# Designing a minibinder against a Bacteroidales DUF4286 protein

The binder covers a surface of the target where an exposed β-strand runs beside a helix. The target is a DUF4286 domain-containing protein from Bacteroidales, possibly a single domain of it, and the binder is a 74-residue miniprotein.

Target sequence: MHLINTSFHAAKPIADAIIGDVRTILMPLMTGSSLFTDIVMAEILVEVDPDCKSFTLQGKADDLNKAMEWFQHEGQEFFNGLHRRYGQNVVYFTTPMRII

Starting binder sequence: MKATREIEINGETYIGKFDLETKIIDGEKAINVSAFLYRPGEDEPVHMMFLELIDFDTPEEAIDYVIENFKLFN

Predicted structure:
Amino acid sequence: MHLINTSFHAAKPIADAIIGDVRTILMPLMTGSSLFTDIVMAEILVEVDPDCKSFTLQGKADDLNKAMEWFQHEGQEFFNGLHRRYGQNVVYFTTPMRII
Amino acid sequence: MKATREIEINGETYIGKFDLETKIIDGEKAINVSAFLYRPGEDEPVHMMFLELIDFDTPEEAIDYVIENFKLFN
């Protein structure tokens, strides 16, 4: 079993919009794929940059390779949309982890 | 195009593997980047990033941008 964590670091003025997009677009796409369970979004409470808000989206996956391919292909459309809209004001990356 | 780079983040060495594809979207050049970051000798990536970059002229510029993003929050 794996935990797939996507971290988002966004400039504060756009952070709420991105959280909304993750909730209304990315999370339903992950659910519809049937590759992920226990999907949760959480805000990181510690501020390392006062101009940014940081938050995560996590999902559990049995098949690590299929989950990574989903982010690379189906999920990439969402991330491409973020980059086209917000440019360098949002940074994101995905961190695969093993549940121990 | 495939590329491999040694990347130092906070004194730690990683291996970055990049797969890049140049394409045209609505008359504009875009570089699609699939990036995987590994600890040396490990088969599973510690971080991944997948994005499409419009304002870049070369694959090397796109790779440098992705590397900087990996460094920013690790």

All structures and outcomes described here are computed, not measured. Each candidate carries one substitution in the binder and is compared with the template, the best design up to that point.

## p.Ile54Phe

Binder Ile54, in the loop after the fourth strand, rests against target Arg84. With phenylalanine here, the candidate is predicted to bind better and becomes the template. Phe54 still touches Arg84, and binder Leu51 now meets target His83. A flat ring may offer the long arginine side chain a broader surface to lie against.

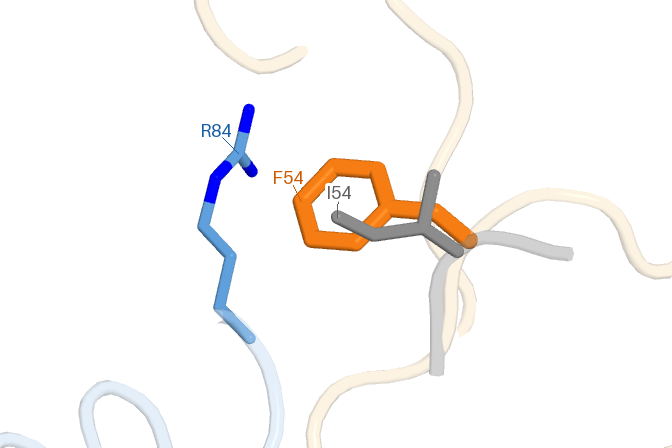
The p.Ile54Phe substitution beside target Arg84, with the old side chain in gray, the new one in orange and the target in blue. Each close-up shows one of several predicted models, with close polar atoms joined by dashes; the text follows the consensus of the predictions, so the two can differ.

## p.Phe50Gln

Binder Phe50, on the fourth strand, lies against Phe71, Gln72 and Gln76 of the target helix. Replacing it with glutamine is predicted to be very harmful. No reliable binding arrangement emerges, so new contacts cannot be described. A flexible, polar amide probably cannot replace the ring's nonpolar packing against target Phe71.

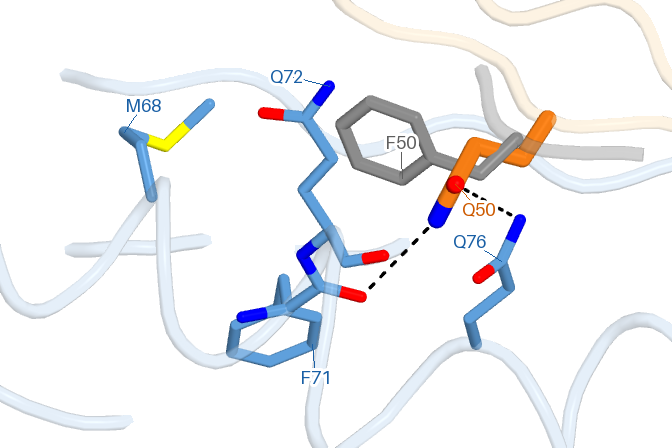
The p.Phe50Gln substitution with target Met68, Phe71, Gln72 and Gln76.

## p.Glu52His

Further along that strand, binder Glu52 touches target Asn80 and hydrogen-bonds to it through the backbone. The histidine candidate is a much poorer predicted binder. His52 keeps these interactions and adds hydrogen bonds to target Gln76 and Asn80. Elsewhere, binder Phe36 reaches target Met68, while binder Leu51 loses target His83. Extra hydrogen bonds need not help, since polar groups give up bonds with water to form them.

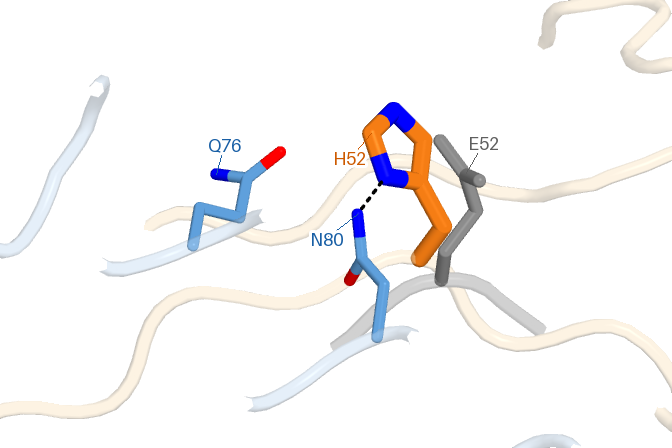
The p.Glu52His substitution with target Gln76 and Asn80.

## p.Leu51Phe

Binder Leu51, also on the fourth strand, contacts target His83 and Tyr92. Phenylalanine at this position is predicted to be very helpful, and the new template carries both Phe51 and Phe54.

Phe51 touches the same partners, but additional packing appears elsewhere: binder Ser34 against target Gln72, binder Met48 against target Phe71, and binder Phe70 against target Phe93. The larger ring plausibly fits its aromatic neighbours better and helps the whole binder seat more closely.

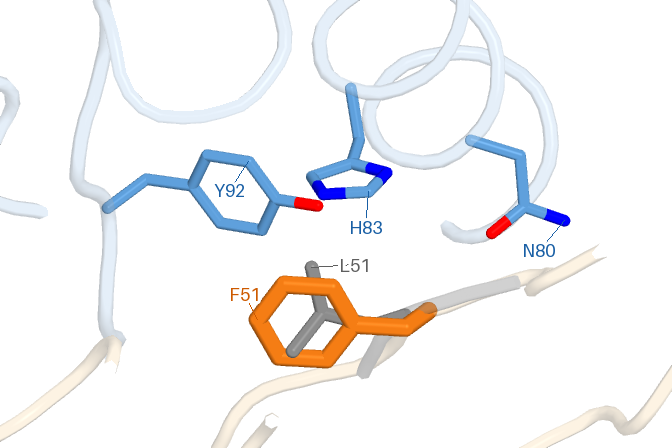
The p.Leu51Phe substitution with target Asn80, His83 and Tyr92.

## p.Phe73His

Near the end of the binder's helix, Phe73 nestles against target His9, Cys52 and Val91. Histidine is predicted to be harmless but brings no clear gain, so the template keeps phenylalanine. His73 touches the same residues, suggesting that a smaller, more polar ring can do the job if it remains flat and aromatic.

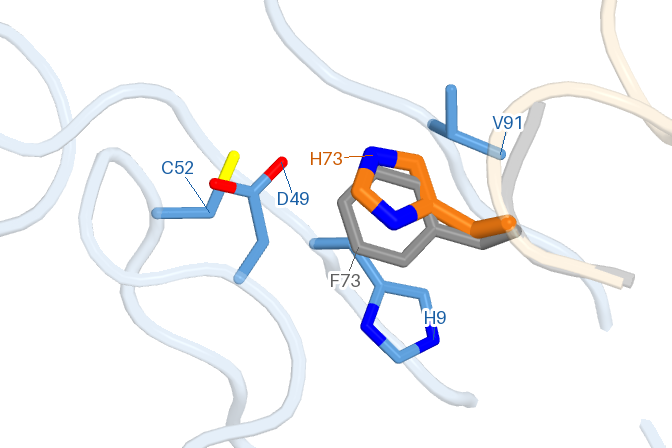
The p.Phe73His substitution with target His9, Asp49, Cys52 and Val91.

## p.Glu52Asp

Aspartate keeps the charge of binder Glu52, the partner of target Asn80, on a side chain one carbon shorter. This candidate is predicted to bind much worse. Asp52 retains the backbone bond and adds a side-chain hydrogen bond to Asn80, while binder Glu28 forms a salt bridge with target Arg84. However, the packing that arrived with Phe51, at target Phe71, Gln72 and Phe93, disappears. Charge alone appears insufficient, and glutamate's length may matter.

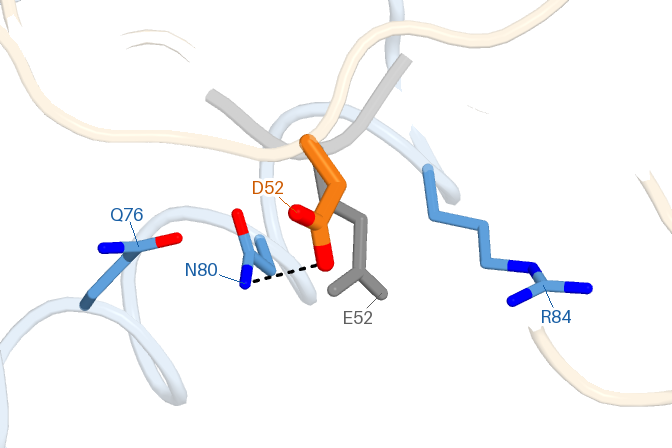
The p.Glu52Asp substitution with target Gln76, Asn80 and Arg84.

## p.Phe70Ile

Binder Phe70 projects from the helix onto target Phe93. Isoleucine in its place gives a far poorer predicted binder, with no dependable model of the complex. Although hydrophobic, isoleucine is shorter and branches close to the backbone, so it probably cannot reproduce the contact between the rings.

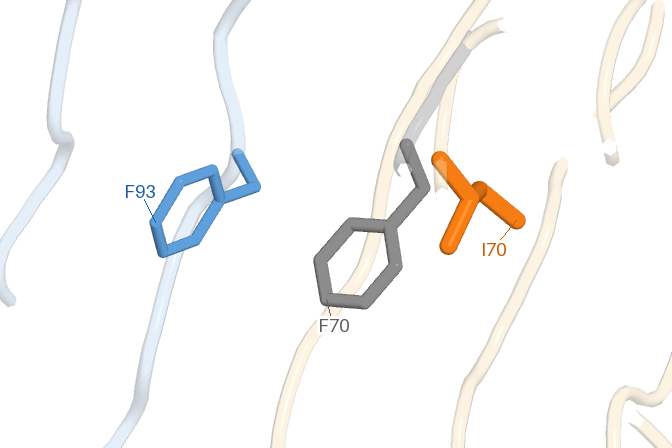
The p.Phe70Ile substitution beside target Phe93.

## p.Phe73Gln

Here glutamine replaces the ring of binder Phe73, which contacts target His9, Cys52 and Val91. The substitution is predicted to be strongly harmful. Gln73 still reaches His9 and Val91 but trades Cys52 for target Phe93, and binder Met48 loses target Phe71. Because histidine is tolerated, polarity alone is an unlikely explanation, and the loss of a rigid ring fits better.

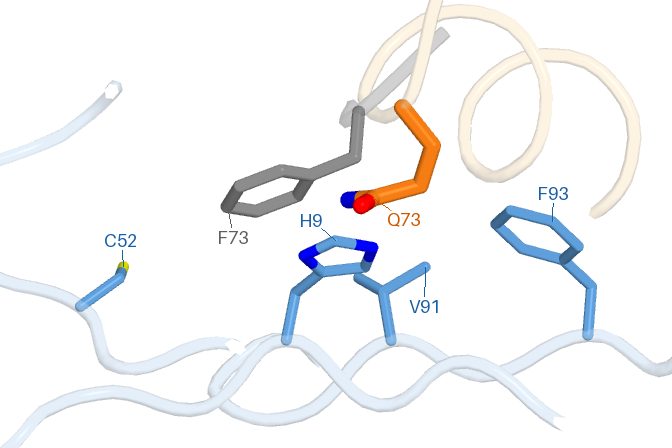
The p.Phe73Gln substitution with target His9, Cys52, Val91 and Phe93.

## p.Phe50Leu

In the current template, binder Phe50 lies against target Phe71, Gln72 and Gln76, and its backbone hydrogen-bonds to target Tyr92. With leucine, predicted binding is far worse, and the binder finds no convincing placement. Leucine preserves the nonpolar character that glutamine lacks, so the site seems to need the ring's size or shape as well.

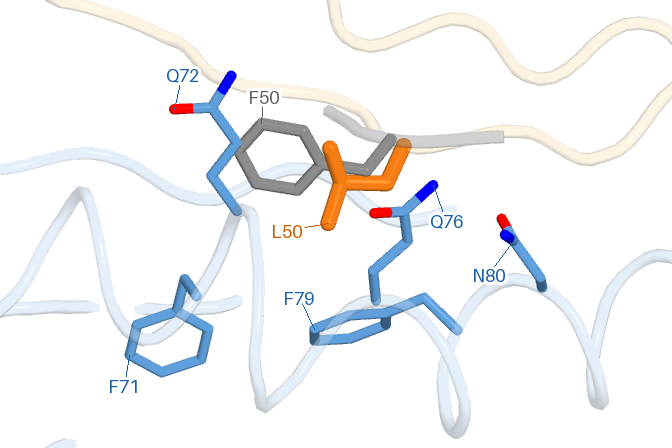
The p.Phe50Leu substitution with target Phe71, Gln72, Gln76, Phe79 and Asn80.

## p.Phe73Leu

This candidate presents leucine in place of binder Phe73 to the patch formed by target His9, Cys52 and Val91. It is predicted to bind much worse. Leu73 leaves that patch for target Phe93. Binder Ser34 gains a hydrogen bond to target Gln76, but binder Met48, Phe70 and Leu72 lose their packing on target Phe71, Phe93 and Gln88, respectively. Taken together, the substitutions at this position suggest that a flat ring matters more than hydrophobicity.

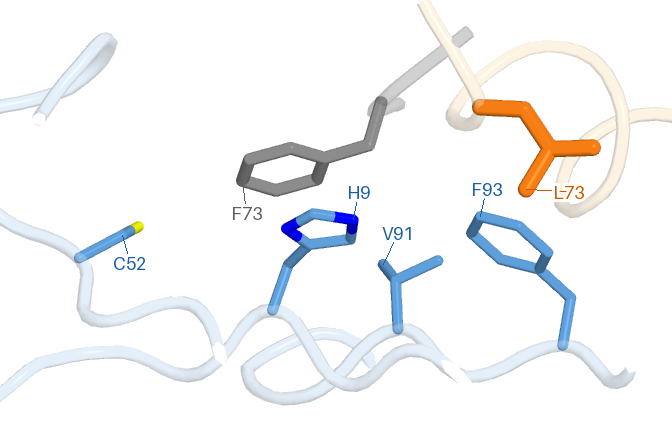
The p.Phe73Leu substitution with target His9, Cys52, Val91 and Phe93.

## p.Glu52Ser

Serine removes the charge and most of the length of binder Glu52, next to target Asn80. The predicted effect is very harmful. Ser52 hydrogen-bonds to Asn80 through both backbone and side chain but no longer packs against it. Binder Glu28, Phe36 and Asn69 pick up target Arg84, Met68 and Val91, respectively, while binder Ser34 and Met48 lose packing and binder Phe50 loses its backbone bond to target Tyr92.

Histidine, aspartate and serine all add a side-chain bond to Asn80, and all lose contacts elsewhere. Each may shift the strand slightly, though the contacts do not establish why glutamate is preferred.

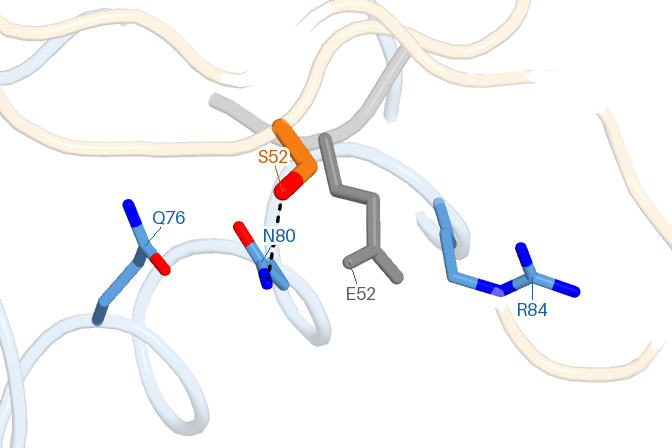
The p.Glu52Ser substitution with target Gln76, Asn80 and Arg84.

## p.Leu53Asn

Binder Leu53, at the end of the fourth strand, only grazes target His83. Asparagine here makes a poorer predicted binder. Asn53 contacts His83 more fully, binder Met49 reaches target Tyr92, and binder Asn69 packs against target Val91 and bonds to the backbone of Tyr92. Against these gains, binder Ser34 and Met48 lose packing, and binder Phe50 loses its backbone bond. Leucine may serve mainly to support the binder's own strand.

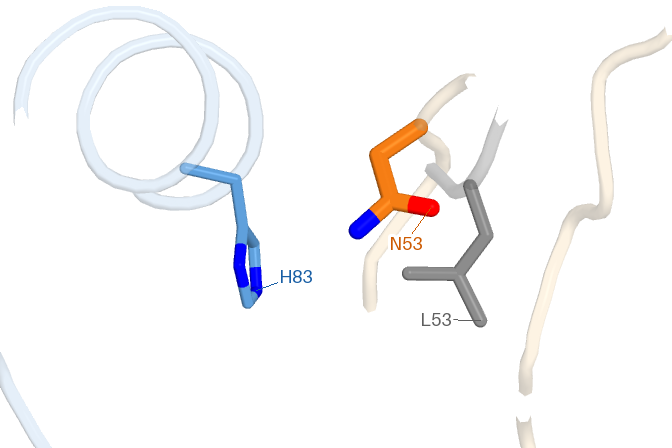
The p.Leu53Asn substitution beside target His83.

## p.Asn69Met

On the binder's helix, Asn69 lightly brushes target Gln88 and Val91. The methionine candidate is predicted to bind far worse. Met69 extends toward target His83 and Val90 as well, but all its contacts remain marginal. Binder Phe73 shifts from target Cys52 to Phe93, binder Asn74 loses that same Phe93, and binder Met48 loses target Phe71. The longer side chain may displace its neighbours without finding a pocket of its own.

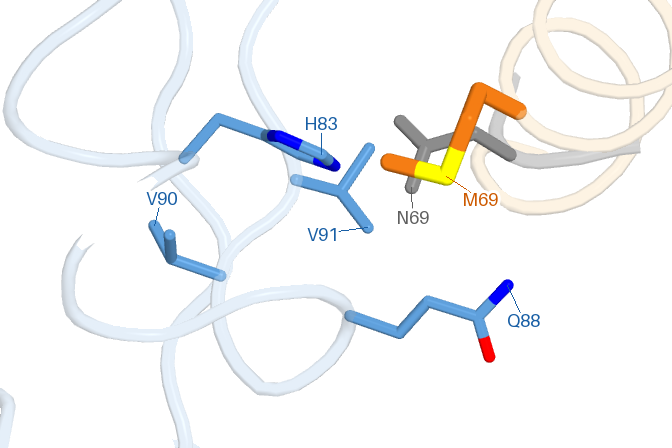
The p.Asn69Met substitution with target His83, Gln88, Val90 and Val91.

## p.Tyr65Ser

Binder Tyr65, one helical turn earlier, hydrogen-bonds to target His83 and lies against both His83 and Gln88. Serine is predicted to be severely harmful, leaving the binder's position on the target uncertain. It retains a hydroxyl group, but without the ring it probably can neither reach His83 nor cover the surrounding surface.

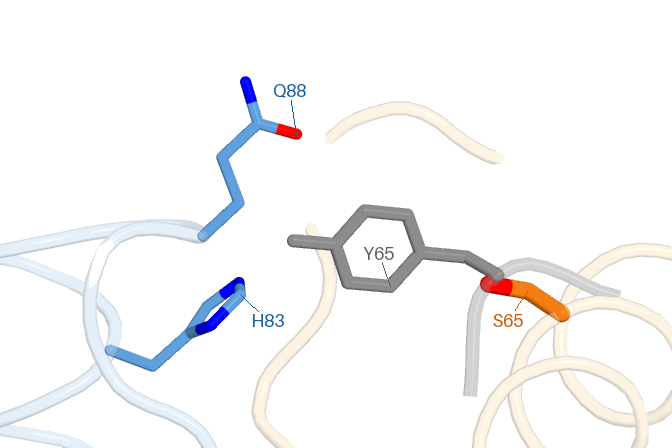
The p.Tyr65Ser substitution with target His83 and Gln88.

## p.Leu72Ala

Binder Leu72, on the helix, sits against target Gln88 and Val91. Trimming it to alanine yields a much poorer predicted binder. Ala72 loses Gln88 and scarcely reaches Val91. No other contact changes stand out, so the likely cost is the nonpolar surface that leucine buries.

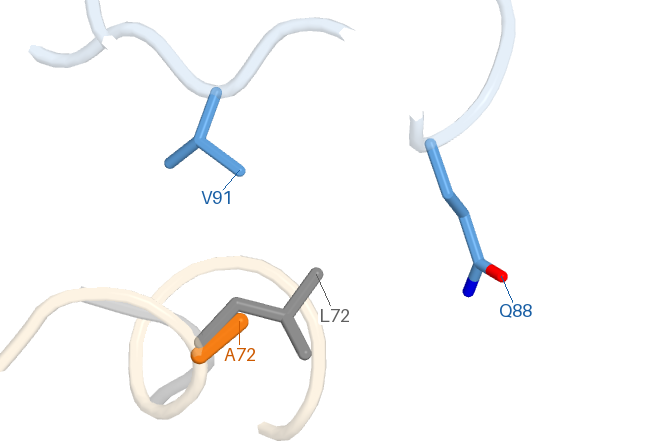
The p.Leu72Ala substitution with target Gln88 and Val91.

## p.Phe50Tyr

Tyrosine adds a hydroxyl group to binder Phe50, whose ring contacts target Phe71, Gln72 and Gln76. The candidate is predicted to bind much worse, and no trustworthy bound structure results. The hydroxyl may crowd the site or become buried without a partner. Along with glutamine and leucine, this points to a site closely matched to phenylalanine.

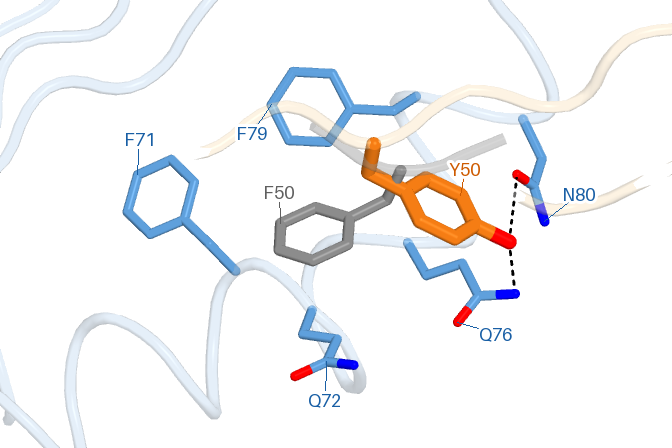
The p.Phe50Tyr substitution with target Phe71, Gln72, Gln76, Phe79 and Asn80.

## The resulting design

The best design combines p.Ile54Phe and p.Leu51Phe. It is a far better predicted binder than the starting sequence, and its interface is modelled with confidence.

Final binder sequence: MKATREIEINGETYIGKFDLETKIIDGEKAINVSAFLYRPGEDEPVHMMFFELFDFDTPEEAIDYVIENFKLFN

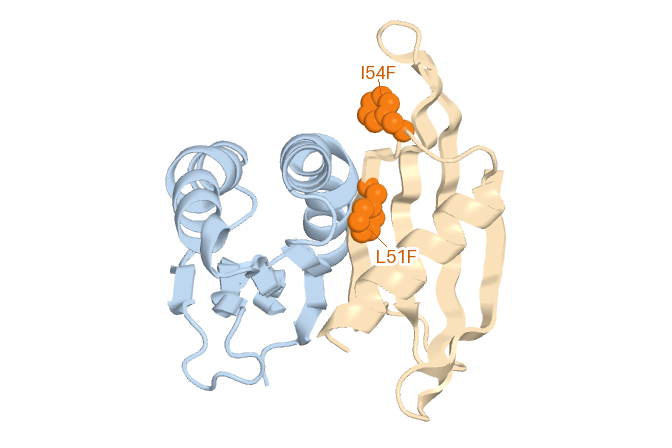
The final complex, with the target in pale blue, the binder in pale orange and the side chains that differ from the start as orange spheres.

## What this target wants from a binder

The predictions favor a binder strand running along the target's exposed strand, with backbone hydrogen bonds from binder Met48 to target Thr94 and from binder Phe50 to target Tyr92. Position 50 of the binder favors phenylalanine against target Phe71, Gln72 and Gln76. Phenylalanine also beats leucine at 51, beside target His83 and Tyr92, and isoleucine at 54, although the latter is not a prominent contact in the final complex. Glutamate is preferred at 52, next to target Asn80, and leucine at 53.

On the binder's helix, the predictions favor Tyr65 against target His83 and Gln88, Phe70 against target Phe93, and Leu72 against target Gln88 and Val91. Position 73 suits a flat ring, either phenylalanine or histidine, facing target His9, Cys52 and Val91.

They argue against replacing these rings with aliphatic or small polar side chains, adding a hydroxyl to binder Phe50, shrinking binder Leu72, or lengthening binder Asn69 to methionine. New hydrogen bonds and salt bridges are not expected to compensate when the surrounding packing is lost.